# A minibinder for bacterial pyridoxamine 5'-phosphate oxidase

The target is a bacterial pyridoxamine 5'-phosphate oxidase.

Target sequence: MLIESMTRQASLDLLKRARVARLGYIHDGQPYIVPMLLAYNVDYLYSISTEGQKIDAMRANPRVCVEVDDLVTTQQWETVVVLGQYEDLPHTEEHEASRAHAHALLQGSRPMWWEPGYVKTIVDGKERPLEVLYFRIHIDQISGRRGLPG

Starting binder: MKRIDLTDEEQSQLVEAIEKGARKIRRFAENGVDVSGLKEKAKKAAKEHLEKNPEDLKRFIEAVRTSDDPEVVAYLVAYGKFLLLRLLRQASR

The two are predicted to dock like this:
Amino acid sequence: MLIESMTRQASLDLLKRARVARLGYIHDGQPYIVPMLLAYNVDYLYSISTEGQKIDAMRANPRVCVEVDDLVTTQQWETVVVLGQYEDLPHTEEHEASRAHAHALLQGSRPMWWEPGYVKTIVDGKERPLEVLYFRIHIDQISGRRGLPG
Amino acid sequence: MKRIDLTDEEQSQLVEAIEKGARKIRRFAENGVDVSGLKEKAKKAAKEHLEKNPEDLKRFIEAVRTSDDPEVVAYLVAYGKFLLLRLLRQASR
């Protein structure tokens, strides 16, 4: 098996076809890794989340990483790591265009579970609408590695 | 209505320009400009002109970056938002 660095374009191509990523962030000095939906466009990775600890943590410390992969076999795989900065896309008039853009990009990635009123959660035994937030990650650095059959 | 073709970079630049213009409008309001009437006038004017010349995107982006006239900025933001909406609607097909 040959292990080598991927070109920038090959790394971006993986980002463009990936639908789910692993998001790394720091909360009170502790690293966390969670799954995230992904839509790549130009300088940003766009995503959607619910409220919670990760959003609070990323607002406090915007330095994050994102990993995607395509694992075909133990001898044939691609993996890309992005280092970047969290950016909030709040419900304000100022960010209206960015939220509409993020929404459209993520719908092209094809699950629709995040539409308003589409998903519910259970709180104290009762169903409630799941509130969603848009965000993006500015890409500071990309690196990719791949394994090829020997 | 004519189809709009923008590259990914041009779409990103359009979104950034709209946001910058919106920040300018907020700053105008903070400095005492009555933006409510300006926004309504700008929306009407931009909607009436939307059928014209999508080939002016680069000039539009530069005008948003450089203008500090509240009426001009309000018009450019309204026009940019309508243009983005058309682009996103045609891409969803």

All structures and outcomes here are computed predictions, and none was measured in a laboratory.

## Binder helices 1 and 4

The first variant, V15→K, ranked far lower than the starting design, our initial reference. Valine, on binder helix 1, had rested against A97, S98 and H101 of a target helix. With lysine, the complex could not be modelled reliably, perhaps because a long, charged side chain is costly to bury there.

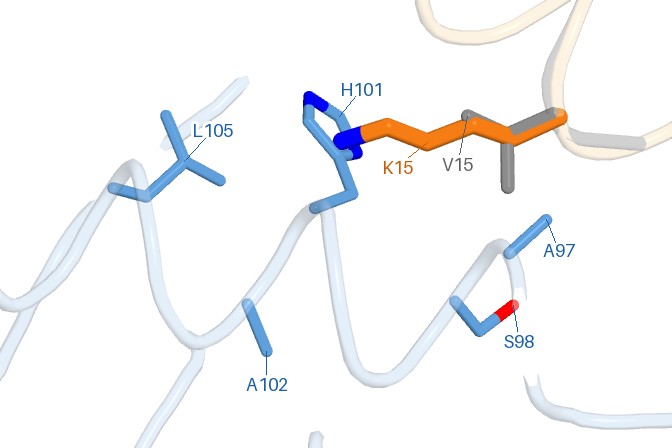
V15→K laid onto the earlier design's pose near target A97, S98 and H101, with the old side chain gray, the new one orange and target residues blue. Here and below, any dashes link polar atoms that lie close in one sampled model; the discussion ignores those that don't recur across predictions.

L87→V, on binder helix 4, ranked higher and became the reference. Neither leucine nor valine made lasting contact with the target, so the contacts do not explain the gain.

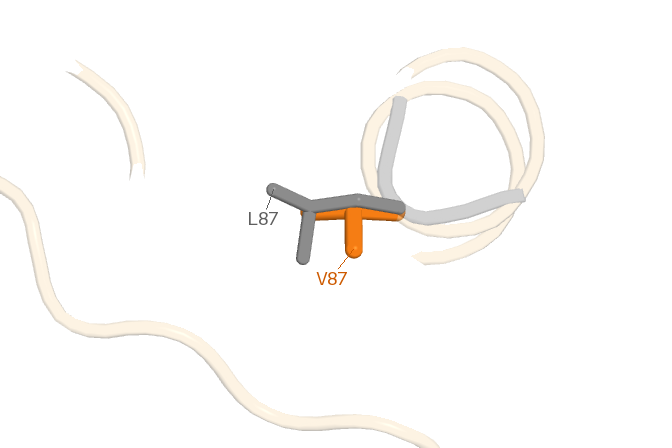
L87→V, with no target residue near enough to be drawn.

With V15→Y, predicted affinity fell sharply. The valine's fit against target A97, S98 and H101 gave way to an uncertain binding mode. An aromatic ring was probably too bulky for the space, and valine stayed.

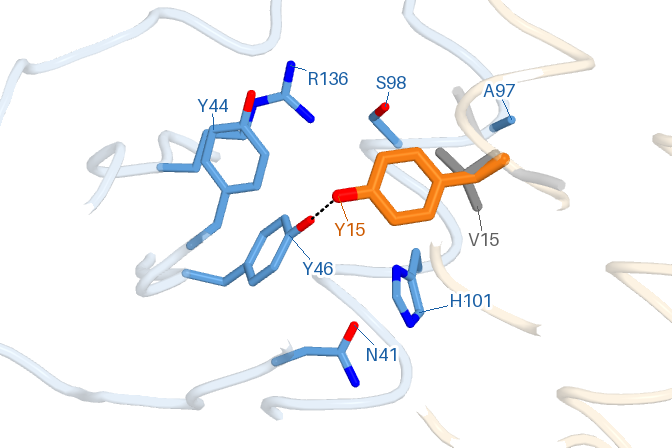
V15→Y with target Y44, A97, S98 and H101.

V15→I underperformed in silico and was dropped. Isoleucine met the same target residues as valine: A97, S98 and H101. Alongside lysine and tyrosine, this suggests a site so snug that even an extra methylene group carries a cost.

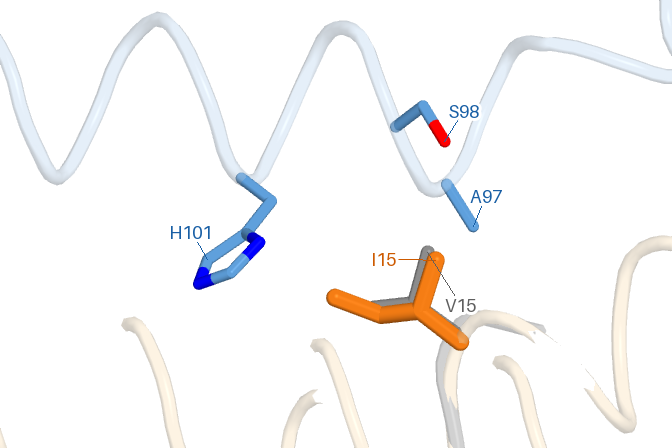
V15→I with target A97, S98 and H101.

## The target loops around E94 and V42

E9→K + R23→K + R26→L + L84→A ranked far worse and was discarded. Binder R23 and R26, both on helix 1, had formed salt bridges to E94 in a target loop. K23 made no persistent contact, and L26 only grazed the glutamate. On helix 4, alanine lost the leucine's contact with target A97, while position 9 still just brushed target V42. Lost charge pairing and lost packing could both have contributed.

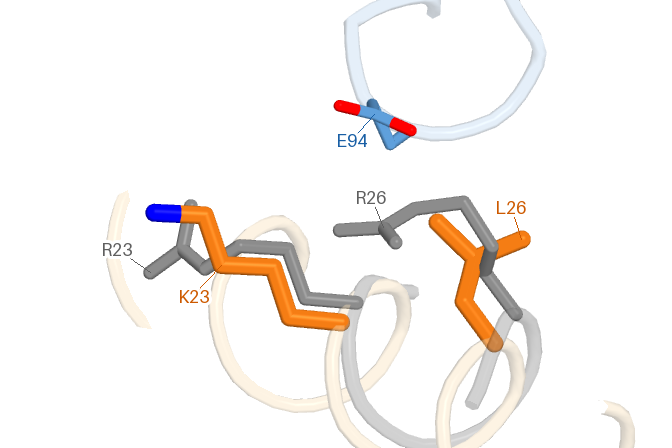
R23→K and R26→L with target E94.

E9→K alone left the ranking about the same and was not kept. Either side chain only skimmed target V42, so its charge seemed to matter little. The preceding loss therefore probably came from among the other substitutions.

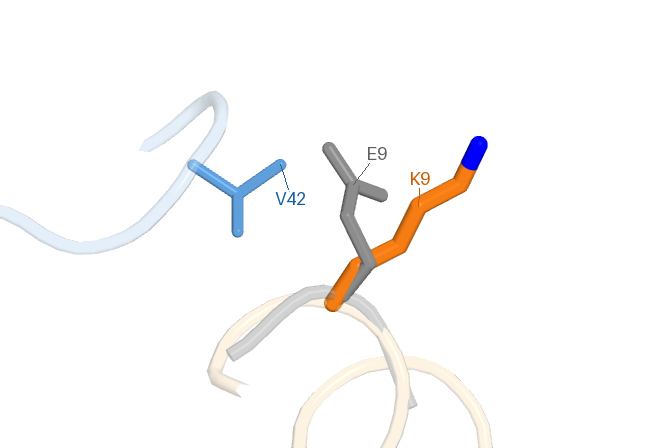
E9→K with target V42.

S12→Q was predicted to strengthen binding, and it became the new reference. Serine, on binder helix 1, had leaned on target V42. Glutamine extended that packing to D43 and Y44 and hydrogen-bonded to both the backbone and side chain of D43. Its longer reach and amide tip plausibly suited this polar loop. Meanwhile, binder E19 traded a salt bridge with target R136 for a hydrogen bond to the backbone of target S98.

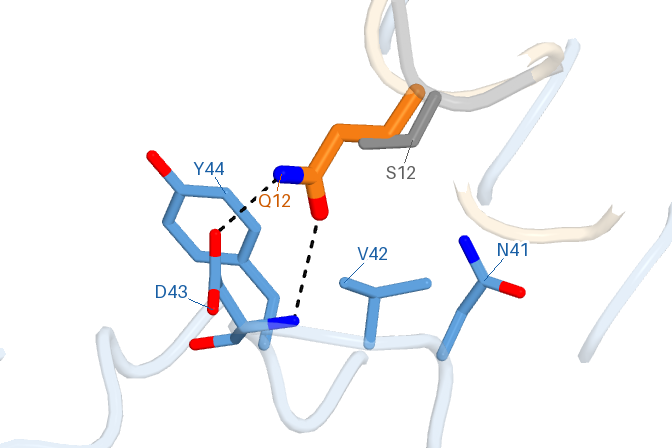
S12→Q with target N41, V42, D43 and Y44.

## The target helix from E96 to A100

E9→R + S36→D + R65→K + K81→M outperformed the reference in silico, and all four substitutions were carried forward. On binder helix 4, K81 had formed a salt bridge with target E96; methionine instead lay against E96 and A97, as a flexible nonpolar chain can. R9 settled more fully onto target V42, while binder A22 lost its packing against target E94. Positions 36 and 65, on helices 2 and 3, had no stable target contact before or after. The new packing may have helped, but no single substitution can take the credit.

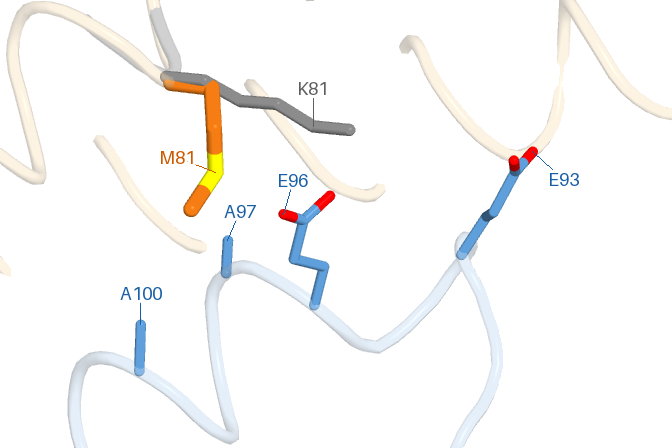
K81→M with target E93, E96, A97 and A100.

L85→V made little difference to predicted affinity, so leucine remained. This helix 4 residue had only grazed target A100, and the shorter valine fell out of contact, suggesting a peripheral position. Binder R23 also lost its salt bridge to target E94, without evident cost.

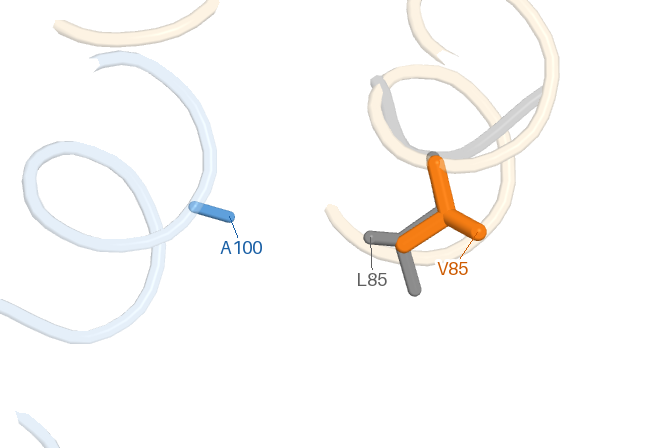
L85→V with target A100.

## Along binder helix 1

R9→E ranked level with the reference, which kept its arginine. Glutamate lay against target V42 just as arginine had, so the earlier combined gain probably did not depend on R9. Binder A22 regained target E94, and binder E19 switched from the backbone of target S98 back to R136.

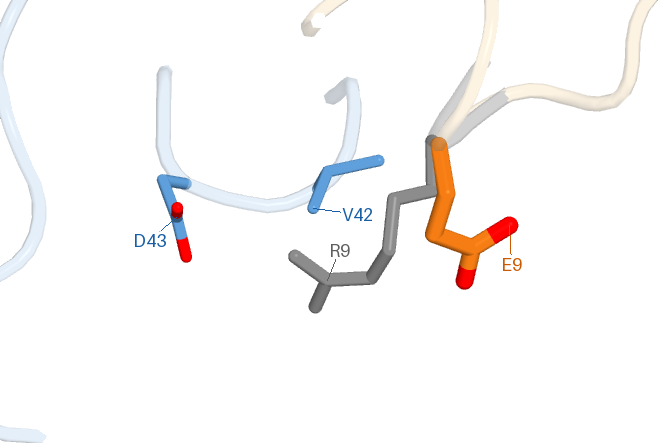
R9→E with target V42 and D43.

For E16→K, predicted affinity again held steady, and the substitution was left behind. Both side chains made only glancing contact with target Y44, which may be why reversing the charge was tolerated. Binder E19 made the same switch to target R136.

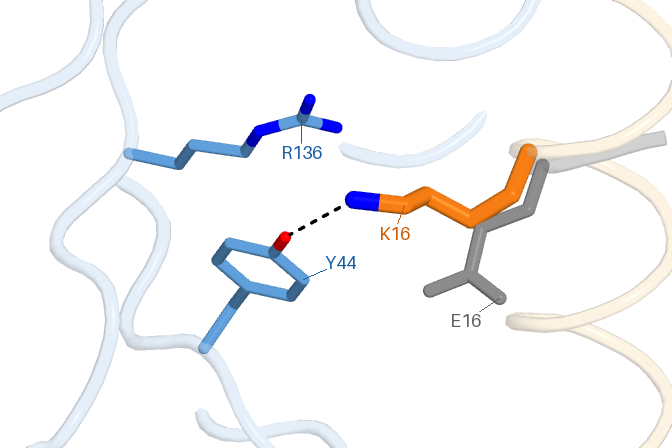
E16→K with target Y44 and R136.

Q11→A ranked neither better nor worse and was not adopted. Glutamine had hydrogen-bonded to target H101, which alanine scarcely reached, so that bond appeared dispensable. Once more, binder E19 exchanged its backbone bond for target R136.

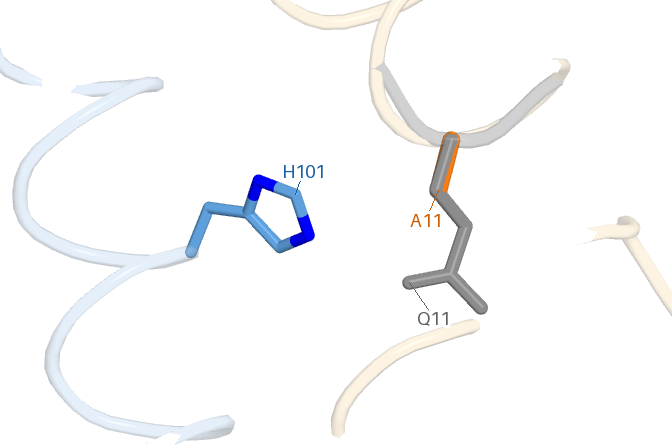
Q11→A with target H101.

E19→I was predicted to weaken binding greatly, and glutamate was retained. It had hydrogen-bonded to both the side chain and backbone of target S98, whereas isoleucine merely brushed target E94, S98 and R136. Binder Q11 also lost its bond to target H101. A new salt bridge from binder E16 to target R136, and renewed packing of binder A22 on target E94, did not compensate. The carboxylate could apparently change partners, but a nonpolar side chain could not do its job.

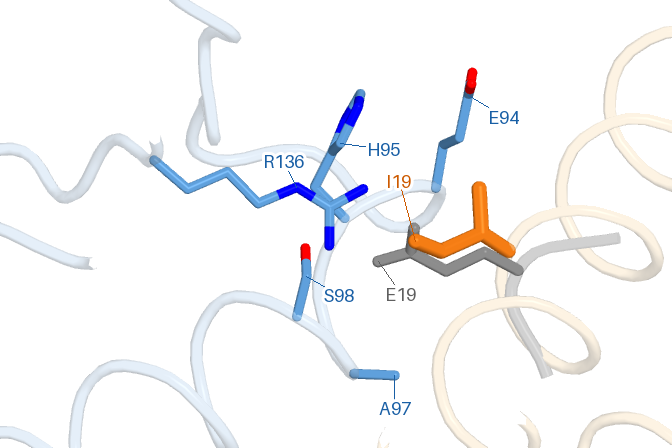
E19→I with target E94, S98 and R136.

## Around target H101 and Y44

R9→Y + V15→S + A22→K + L88→I ranked far lower and was set aside. In the reference, binder R9 met target V42, V15 sat against the target helix, and A22 skimmed target E93 and E94. On helix 4, L88 covered target A100, H101 and A104. The variant had no dependable modelled placement. Given the sensitivity of position 15, serine is a suspect, but its effect was not isolated.

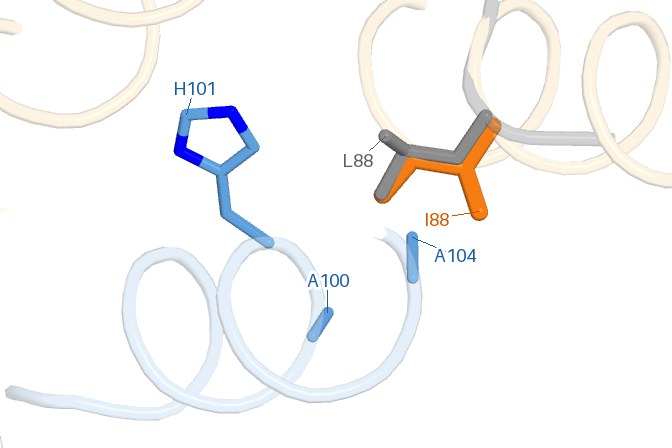
L88→I with target A100, H101 and A104.

L84→M performed about as well as the reference in silico, and leucine stayed. Contact from this helix 4 position moved from target A97 to H101, perhaps an even trade between similarly sized nonpolar chains. Binder E19 again swapped its backbone bond for target R136, and binder A22 settled against target E94.

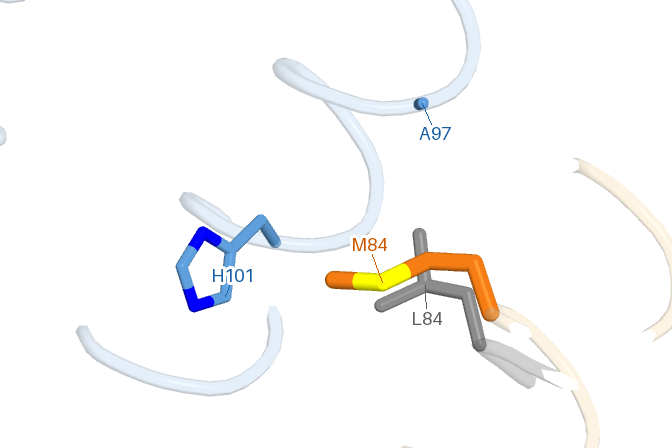
L84→M with target A97 and H101.

Q12→M ranked worse, leaving the reference unchanged. Methionine still lay against target V42 and Y44 but lost glutamine's hydrogen bonds to D43. Binder Q11 and R23 also lost their polar links to target H101 and E94, while binder E19 and A22 gained packing on target S98 and E94. Together with the serine result, this suggests that position 12 benefits from both reach and a polar tip.

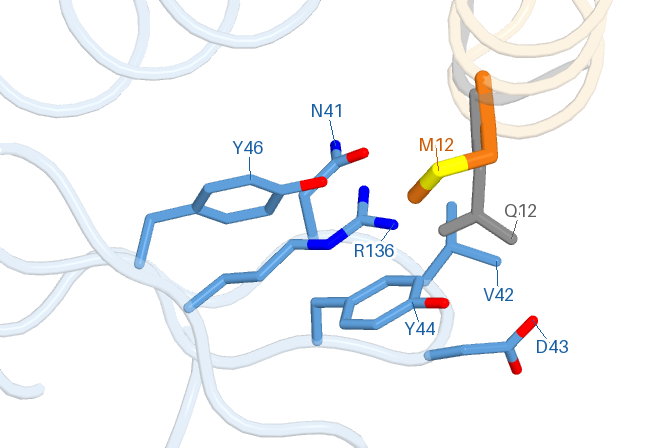
Q12→M with target V42, D43 and Y44.

## The interface as a whole

The best design carried E9→R + S12→Q + S36→D + R65→K + K81→M + L87→V. It ranked far higher than the start, with a confidently predicted interface.

Final binder: MKRIDLTDREQQQLVEAIEKGARKIRRFAENGVDVDGLKEKAKKAAKEHLEKNPEDLKRFIEAVKTSDDPEVVAYLVAYGMFLLLRVLRQASR

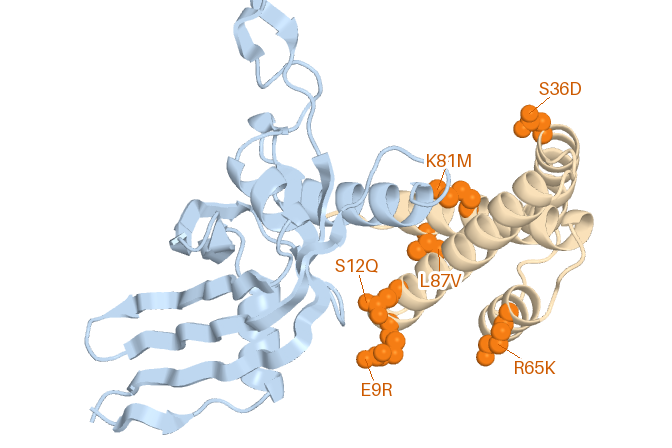
The final complex, with the target pale blue, the binder pale orange and side chains that differ from the start as orange spheres.

Against the target helix from A97 to A104, the predictions favor closely fitting nonpolar side chains. Binder V15 was the most exacting of those tried, with I18, M81, L84 and L88 completing the patch. Methionine served about as well as leucine at position 84.

Around that patch, they favor polar partners: glutamine at binder position 12 for target D43, and glutamate at 19 for target S98 or R136. Binder R23 and R26 paired with target E94, and binder K39 with target E93, although their individual contributions were not established. Binder positions 9, 11, 16 and 85 tolerated the single substitutions tried.

The predictions argue against larger or charged side chains at binder position 15, nonpolar replacements at 12 or 19, and giving up both arginines facing target E94 while also shortening binder L84.